Engineer: How does a protein grip a site crowded with arginines, with a few acids and exposed leucines among them? The target is a winged helix-turn-helix DNA-binding protein from Herbiconiux, and the binder an 84-residue minibinder.

Target: MTPELLALPAVQRALLSRSQRELADLHLRRDILRLDDEGLSQRTIAELVGLSQPEVSRRLKRRRLASFEESPREIILHRAVGDCTSEQMMQRLLAMRMTSSPPSADAAHDGAVSSSGNAAQLGQAFLDGLLTEKEYDQLRGQVKTVATGHS

Starting binder: MPKVSFLDVLLAARAVLSPEEFLEFRFSLPKDEYYEELQQPIADYIYNGGEAEDYLDEDDVERYGPVLRRFAPRIRAELRRLFR

Predicted structure:
């Protein structure tokens, strides 16, 4: 996202609206999956969540792609829509990196271009305009420190 | 063997697409789903080519295939330059 586009108030409002929709869609997908696990028919689920039956069917078909664990993207979206402060977002993202341990991703990165894990997710959020450069640099520094720490 | 990531794809797209094209590419991809799970299949399609159906299920191909086919050749060329 270029800085010139991000400065436009209409672009900022559109990005807010998109973040709100993305977060709502994520939570709605989880709710649809939970209702299906309870045994409700797709027609009943559609009535409950205010979607058409084909829209419900599509989300259920993607069950294998769903995650119920909060991701870095979800945390960042919460900040983007005003559900938490920048400070709260950063605390949670830094804590997540300290408690999550994808050492296989670290081993895969010897001498190669970064391609996976939290570093990739953070870079994508930065490119989407969801993180400031300062926030991204701080989070990226922590990832590099862990990745070069040892094995 | 190094794997091309979705972040690599986005960086390549930003480098070769206009700002308006980049926004179209980026925000036409999974937008009503938890899309991290689709990122690697999309990256694999863009970098390796072939048929989108080899990487994505039928509904994903219907929804994302047109934008992927439109932009993939330019993005792939840049990725191949970077990963040479």
């Amino acid at each position: 996202m270029t800085p010139e586009l991000l400065a436009l108030p209409a672009v900022q409002r559109a990005l807010l609206s998109r973040s709100q929709r993305e977060l709502a869609d994520l939570h709605l997908r989880r709710d649809i999956l939970r209702l299906d696990d309870e045994g409700l028919s797709q027609r009943t689920i559609a009535e409950l969540v205010g979607l058409s039956q084909p829209e419900v069917s599509r989300r259920l078909k993607r069950r294998r792609l769903a995650s119920f664990e909060e991701s870095p993207r979800e945390i960042i979206l919460h900040r983007a829509v005003g559900d938490c402060t920048s400070e709260q977002m950063m605390q949670r993202l830094l804590a997540m990196r300290m408690t999550s341990s994808p050492p296989s991703a670290d081993a895969a990165h010897d001498g190669a271009v970064s391609s996976s894990g939290n570093a990739a997710q953070l870079g994508q959020a930065f490119l989407d305009g969801l993180l400031t450069e300062k926030e991204y640099d701080q989070l990226r520094g922590q990832v590099k420190t862990v990745a070069t720490g040892h094995s | 063997m190094p794997k091309v990531s979705f972040l690599d794809v986005l960086l390549a797209a930003r480098a070769v697409l206009s700002p308006e094209e980049f926004l179209e590419f980026r925000f036409s991809l999974p937008k009503d789903e938890y899309y991290e799970e689709l990122q690697q299949p999309i990256a694999d399609y863009i970098y390796n080519g072939g048929e989108a159906e080899d990487y994505l299920d039928e509904d994903d191909v219907e929804r994302y295939g047109p934008v992927l086919r439109r932009f993939a050749p330019r993005i792939r060329a840049e990725l191949r330059r970077l990963f040479r």

Analyst: It has to accommodate those charges while covering nonpolar surface. All structures and outcomes here are computed predictions, not measurements. Each mutant is made from the best design so far, the incumbent, and compared with it.

Engineer: Binder R26, in helix 2, forms a salt bridge with target D128 but lies near target R73. How does affinity compare with R26E?

Analyst: Predicted affinity is lower, and no reliable pose emerges. Facing D128 with another acid probably costs more than any attraction to R73 repays.

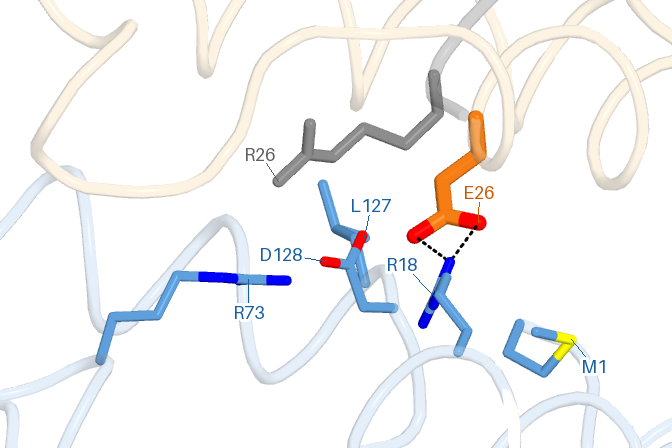
R26E near target R73 and D128, with the old side chain gray, the new one orange and target residues blue. Throughout, dashed lines are the polar contacts of just the one model drawn; the text counts only contacts that most of the models share.

Engineer: L7, in helix 1, rests against target A120, G123 and Q124. Does L7R give the target a stronger partner?

Analyst: No, a far weaker one is predicted, with no dependable placement. This snug patch probably cannot accommodate a long, charged side chain.

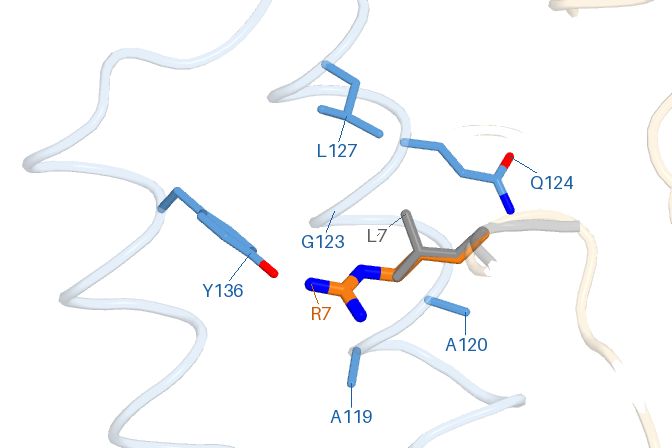
L7R, laid onto the earlier pose, near target A120, G123 and Q124.

Engineer: P41, in helix 3, has no lasting target contact. Is P41D a stronger binder?

Analyst: Yes, stronger in the model, so it becomes the incumbent. D41 makes no lasting contact either, but the pose shifts. Binder D32 pairs with target R29 while nearing target E22, and binder E33 hydrogen-bonds to target S71. Removing proline may let the helix settle differently.

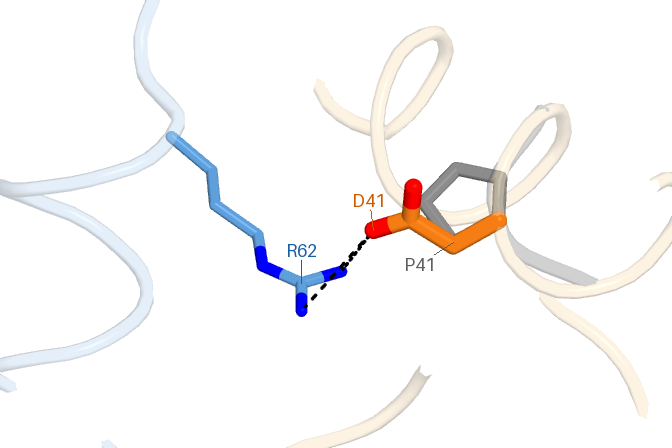
P41D near target R62, with the old binder laid onto the new pose.

Engineer: D41 has no consistent partner, then. What does D41R do to affinity?

Analyst: Predicted affinity is roughly unchanged, so D41 stays. Arginine finds no regular partner either. Since opposite charges fare alike, the earlier gain probably came from losing proline.

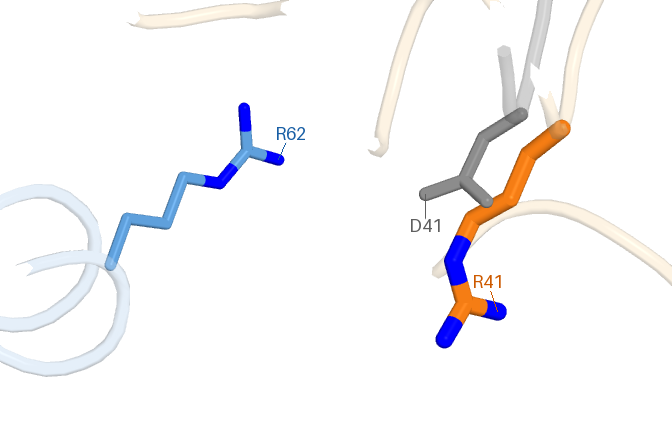
D41R near target R62.

Engineer: Y35, in the loop before helix 3, only grazes target R29 and R59. Does Y35D make a stronger partner?

Analyst: Yes, a stronger one is expected, and the edit is kept. D35 forms a salt bridge with R29, and binder D32 no longer sits near target E22. A short acid seems to suit this basic surface better than a loosely placed ring.

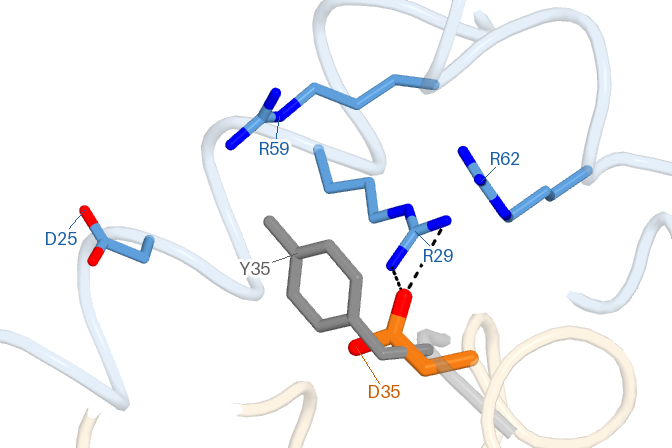
Y35D near target R29 and R59.

Engineer: In that loop, D32 touches target L26 and pairs with target R29. Is D32E stronger?

Analyst: No, it is predicted to be weaker. The bridge goes, and both E32 and binder E33 approach target E22. Binder R26 loses a hydrogen bond to target Q124, and binder Y34 its hold on target R30. One extra methylene apparently misplaces the charge and disturbs the loop.

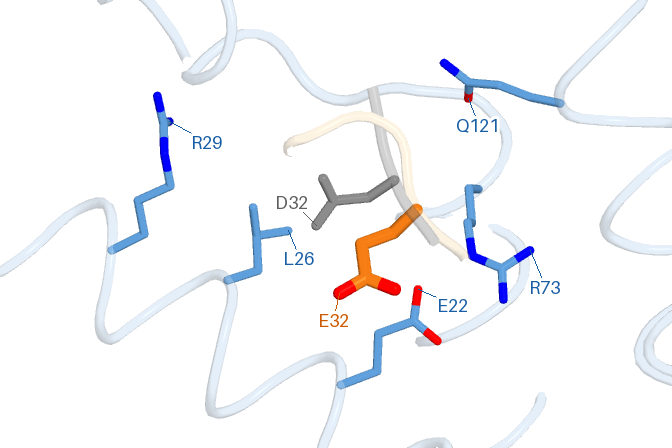
D32E near target E22, L26 and R29.

Engineer: R26 now hydrogen-bonds to target Q124 besides lying against and pairing with D128, still near R73. How does affinity fare with R26K?

Analyst: Computed affinity is far lower, without a trustworthy pose. With both glutamate and lysine losing, positive charge alone seems insufficient. Arginine's flat guanidinium group can probably engage both partners as a single amine cannot.

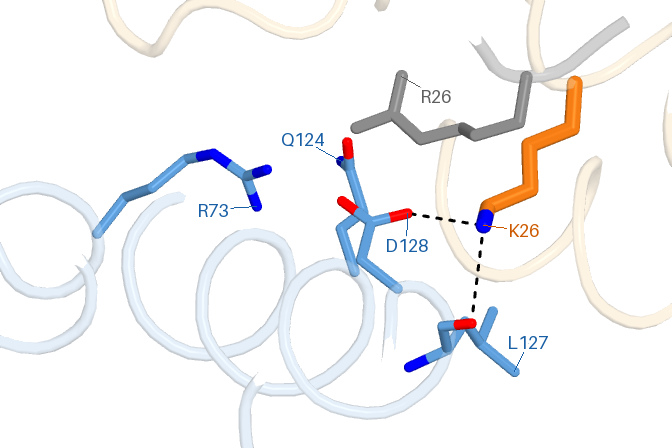
R26K near target R73, Q124 and D128.

Engineer: Loop residue Y34 lies against target L26, R29, R30, L33 and S67, hydrogen-bonding to R30 and the S67 backbone. Does Y34E offer a stronger partner?

Analyst: No, the prediction is a weaker one. E34 touches and pairs with R29, while binder D32 loses its bridge there. New contacts appear elsewhere, with target T2, R18 and Q124, but evidently do not replace the ring's packing and hydrogen bonds.

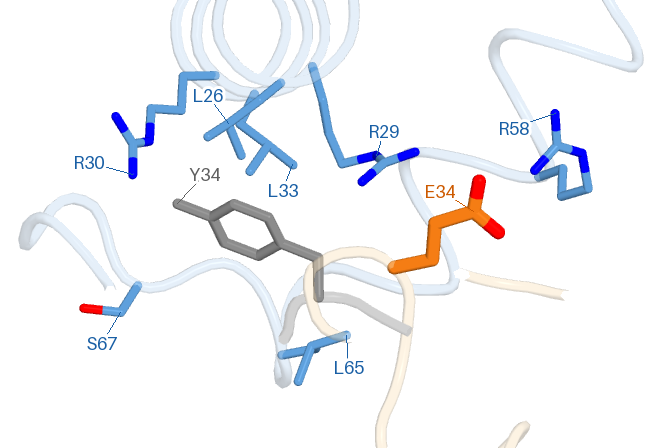
Y34E near target L26, R29, R30, L33 and S67.

Engineer: F22, in helix 2, just brushes target L127. Is F22W a stronger binder?

Analyst: Yes, it is modelled as stronger and carries forward. W22 settles against L127, which binder L7 now also touches. The larger ring plausibly closes a gap over this leucine.

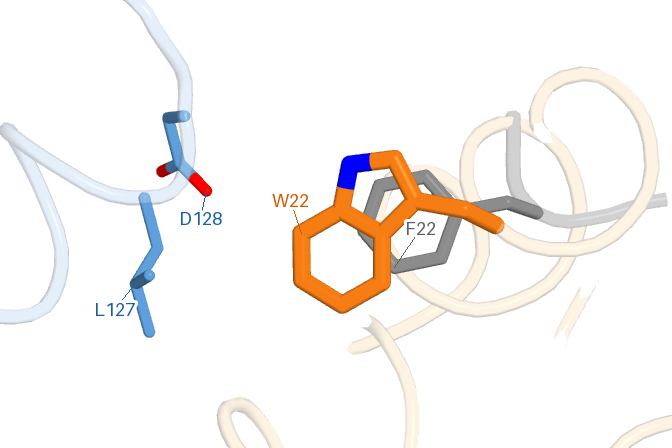
F22W near target L127 and D128.

Engineer: E37, in helix 3, leans on target R64. Where does E37M leave affinity?

Analyst: Comparable in the prediction, so the incumbent stands. M37 only skims target R62 and R63, suggesting that this position contributes little.

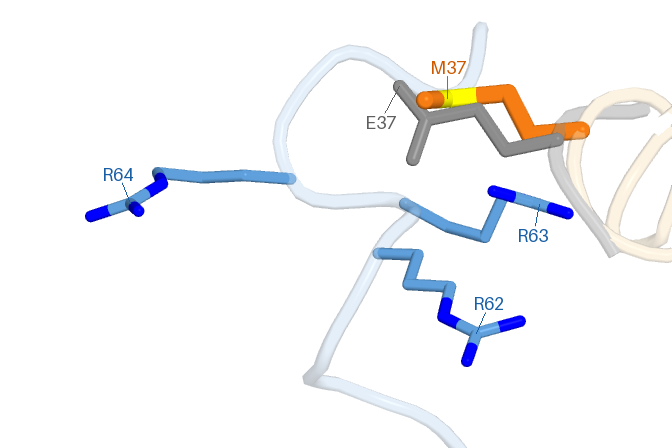
E37M near target R62, R63 and R64.

Engineer: D35 pairs with target R29, and D41 by now pairs with target R62. Does D35Y+D41S yield a stronger partner?

Analyst: No, a weaker one is expected. Y35 touches R29 and R62 and hydrogen-bonds to R29, while S41 has no lasting contact. Binder E37 gains target L65, and binder Y34 loses target L33. Losing both salt bridges may explain it, but this mutant cannot apportion the cost.

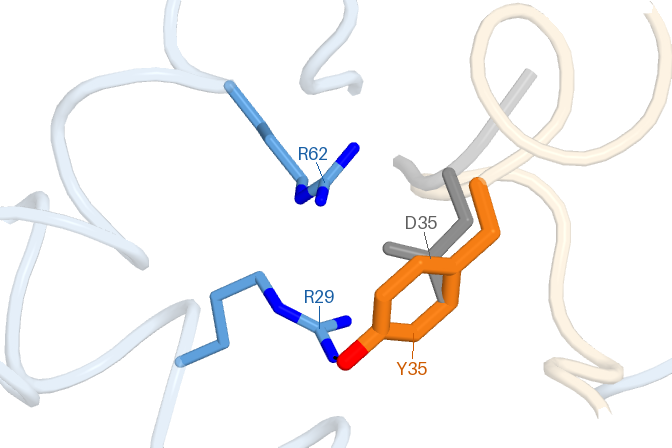
D35Y near target R29 and R62.

Engineer: Is D35Y alone stronger, changing only that partner of R29?

Analyst: No, it is predicted to be weaker. Y35 rests on target R62 and the bridge to R29 is gone. This supports aspartate at 35, while leaving the effect of D41S unresolved.

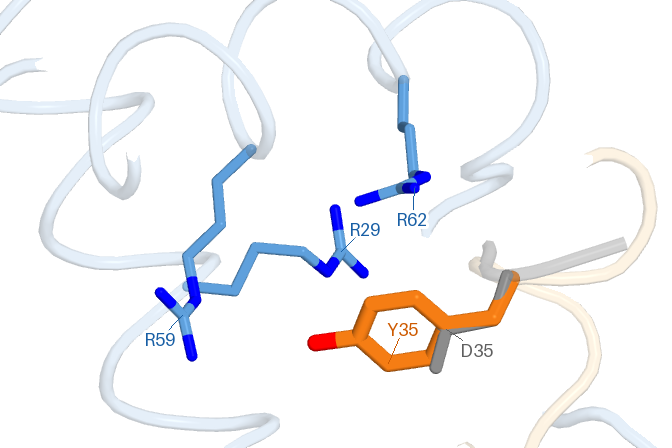
D35Y near target R29, R59 and R62.

Engineer: F27, in helix 2, lies against target R18, and E37 against target R64. How does affinity compare with F27W+E37M?

Analyst: Predicted affinity is higher, and both edits join the incumbent. W27 spans target R18 and D128, while M37 has no regular contact. Because E37M alone changed little, the broader tryptophan ring is the likelier cause, though F27W is not tested by itself.

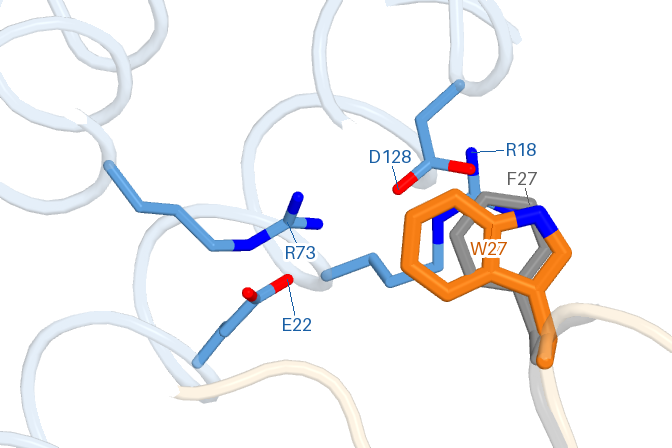
F27W near target R18 and D128.

Engineer: L11, in helix 1, touches target L127. Does L11M give a stronger partner?

Analyst: No, an equivalent one in the model, so L11 remains. Methionine keeps that contact, and binder M37 picks up target R64. Either nonpolar side chain seems adequate here.

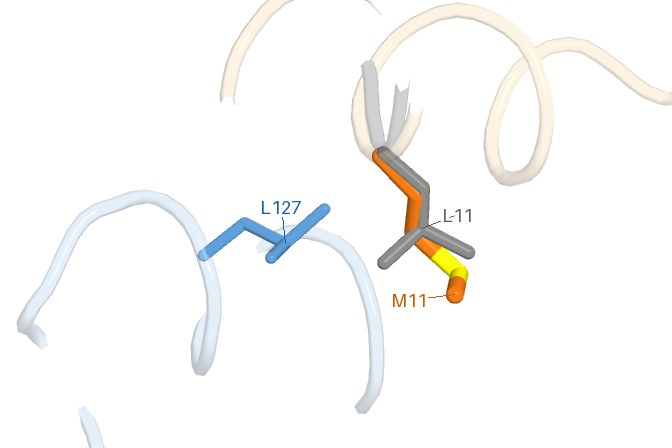
L11M near target L127.

Engineer: L7 currently sits against target G123 and Q124. Is L7K stronger?

Analyst: No, far weaker by prediction. K7 keeps only G123. Binder W22 loses target L127 and binder R26 its hydrogen bond to Q124, although the backbone of binder K31 gains one to target R73. As with arginine, a long cation seems to disrupt this tightly packed patch.

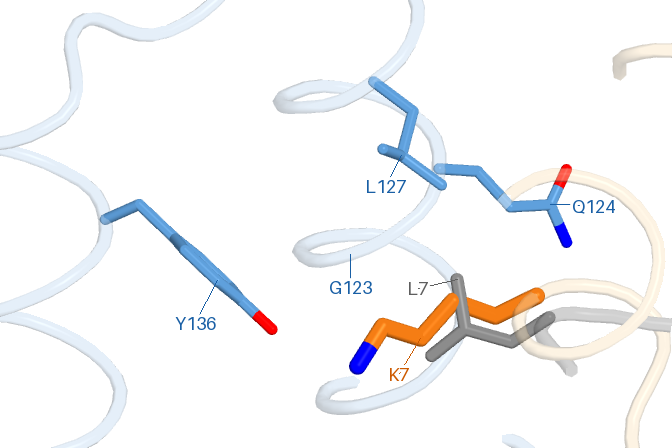
L7K near target G123, Q124 and L127.

Engineer: Y34 now covers target L26, R29, L33 and A66, with its hydrogen bonds to R30 and S67 intact. Loop residue D57 pairs with target K61. What happens to affinity with Y34M+D57T?

Analyst: Computed affinity is far lower. M34 touches L26, R29 and R30 but lacks those hydrogen bonds, and T57 has no stable partner. Binder D32 leaves L26, while binder E33 reaches target Q121. Either edit could be responsible, though Y34E also points to the tyrosine's value.

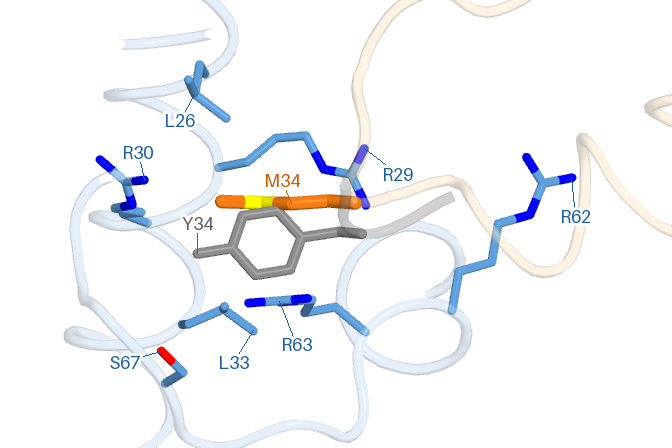
Y34M near target L26, R29, R30, L33 and S67.

Engineer: Q39, in helix 3, hydrogen-bonds to target Q124, and binder R63, in helix 4, sits near the like charge of target R58. Does Q39F+R63Y make a stronger partner?

Analyst: No, a far weaker one is predicted, with no credible pose. Phenylalanine cannot supply that hydrogen bond, and either ring might crowd the interface, but the two effects cannot be separated.

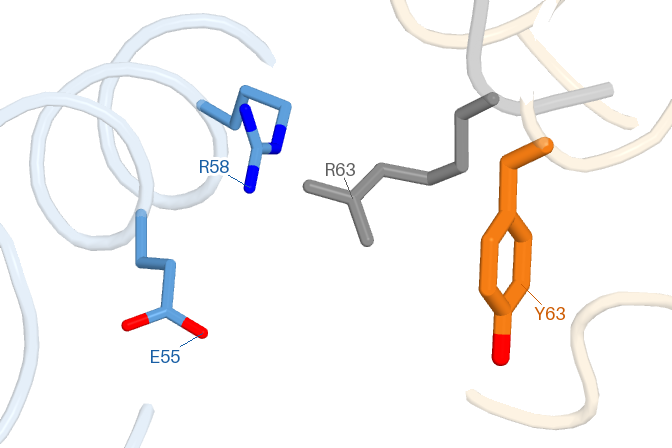
R63Y near target E55 and R58.

Engineer: Which design comes out best overall?

Analyst: The one carrying F22W+F27W+Y35D+E37M+P41D. It is predicted to bind far better than the start, with a confidently modelled interface.

Final binder: MPKVSFLDVLLAARAVLSPEEWLEFRWSLPKDEYDEMLQQDIADYIYNGGEAEDYLDEDDVERYGPVLRRFAPRIRAELRRLFR

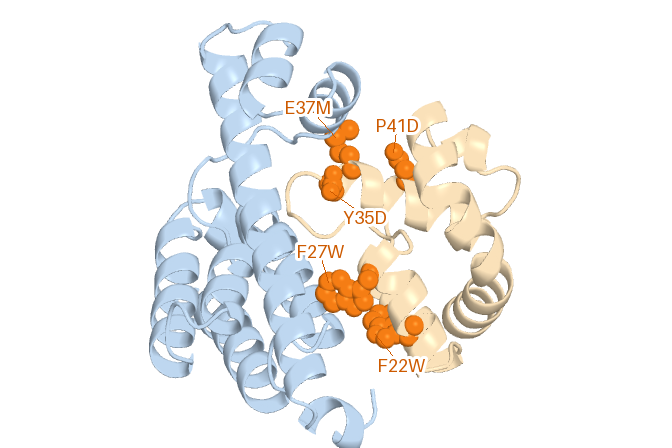
The final complex, with the target pale blue, the binder pale orange and side chains that differ from the start as orange spheres.

Engineer: What does this target want from a binder?

Analyst: The predictions favor nonpolar packing around target G123, Q124 and L127, from binder L7, W22 and leucine or methionine at 11, with F6 and L10 alongside. They favor arginine at binder 26 for target Q124 and D128, and probably tryptophan at 27 for target R18 and D128.

On the basic surface, they favor binder Y34, combining packing with hydrogen bonds, between aspartates at 32 and 35 that pair with target R29. Binder D57 and D60 pair with target K61 and R62, and binder Q39 bonds to target Q124, though their individual worth is untested. Positions 37 and 41 seem more tolerant.

They disfavor long cations at binder 7, lysine or glutamate at 26, glutamate at 32 or 34, tyrosine at 35 and proline at 41. Even on this arginine-rich site, an acid appears to help only where its length fits and it displaces nothing more useful.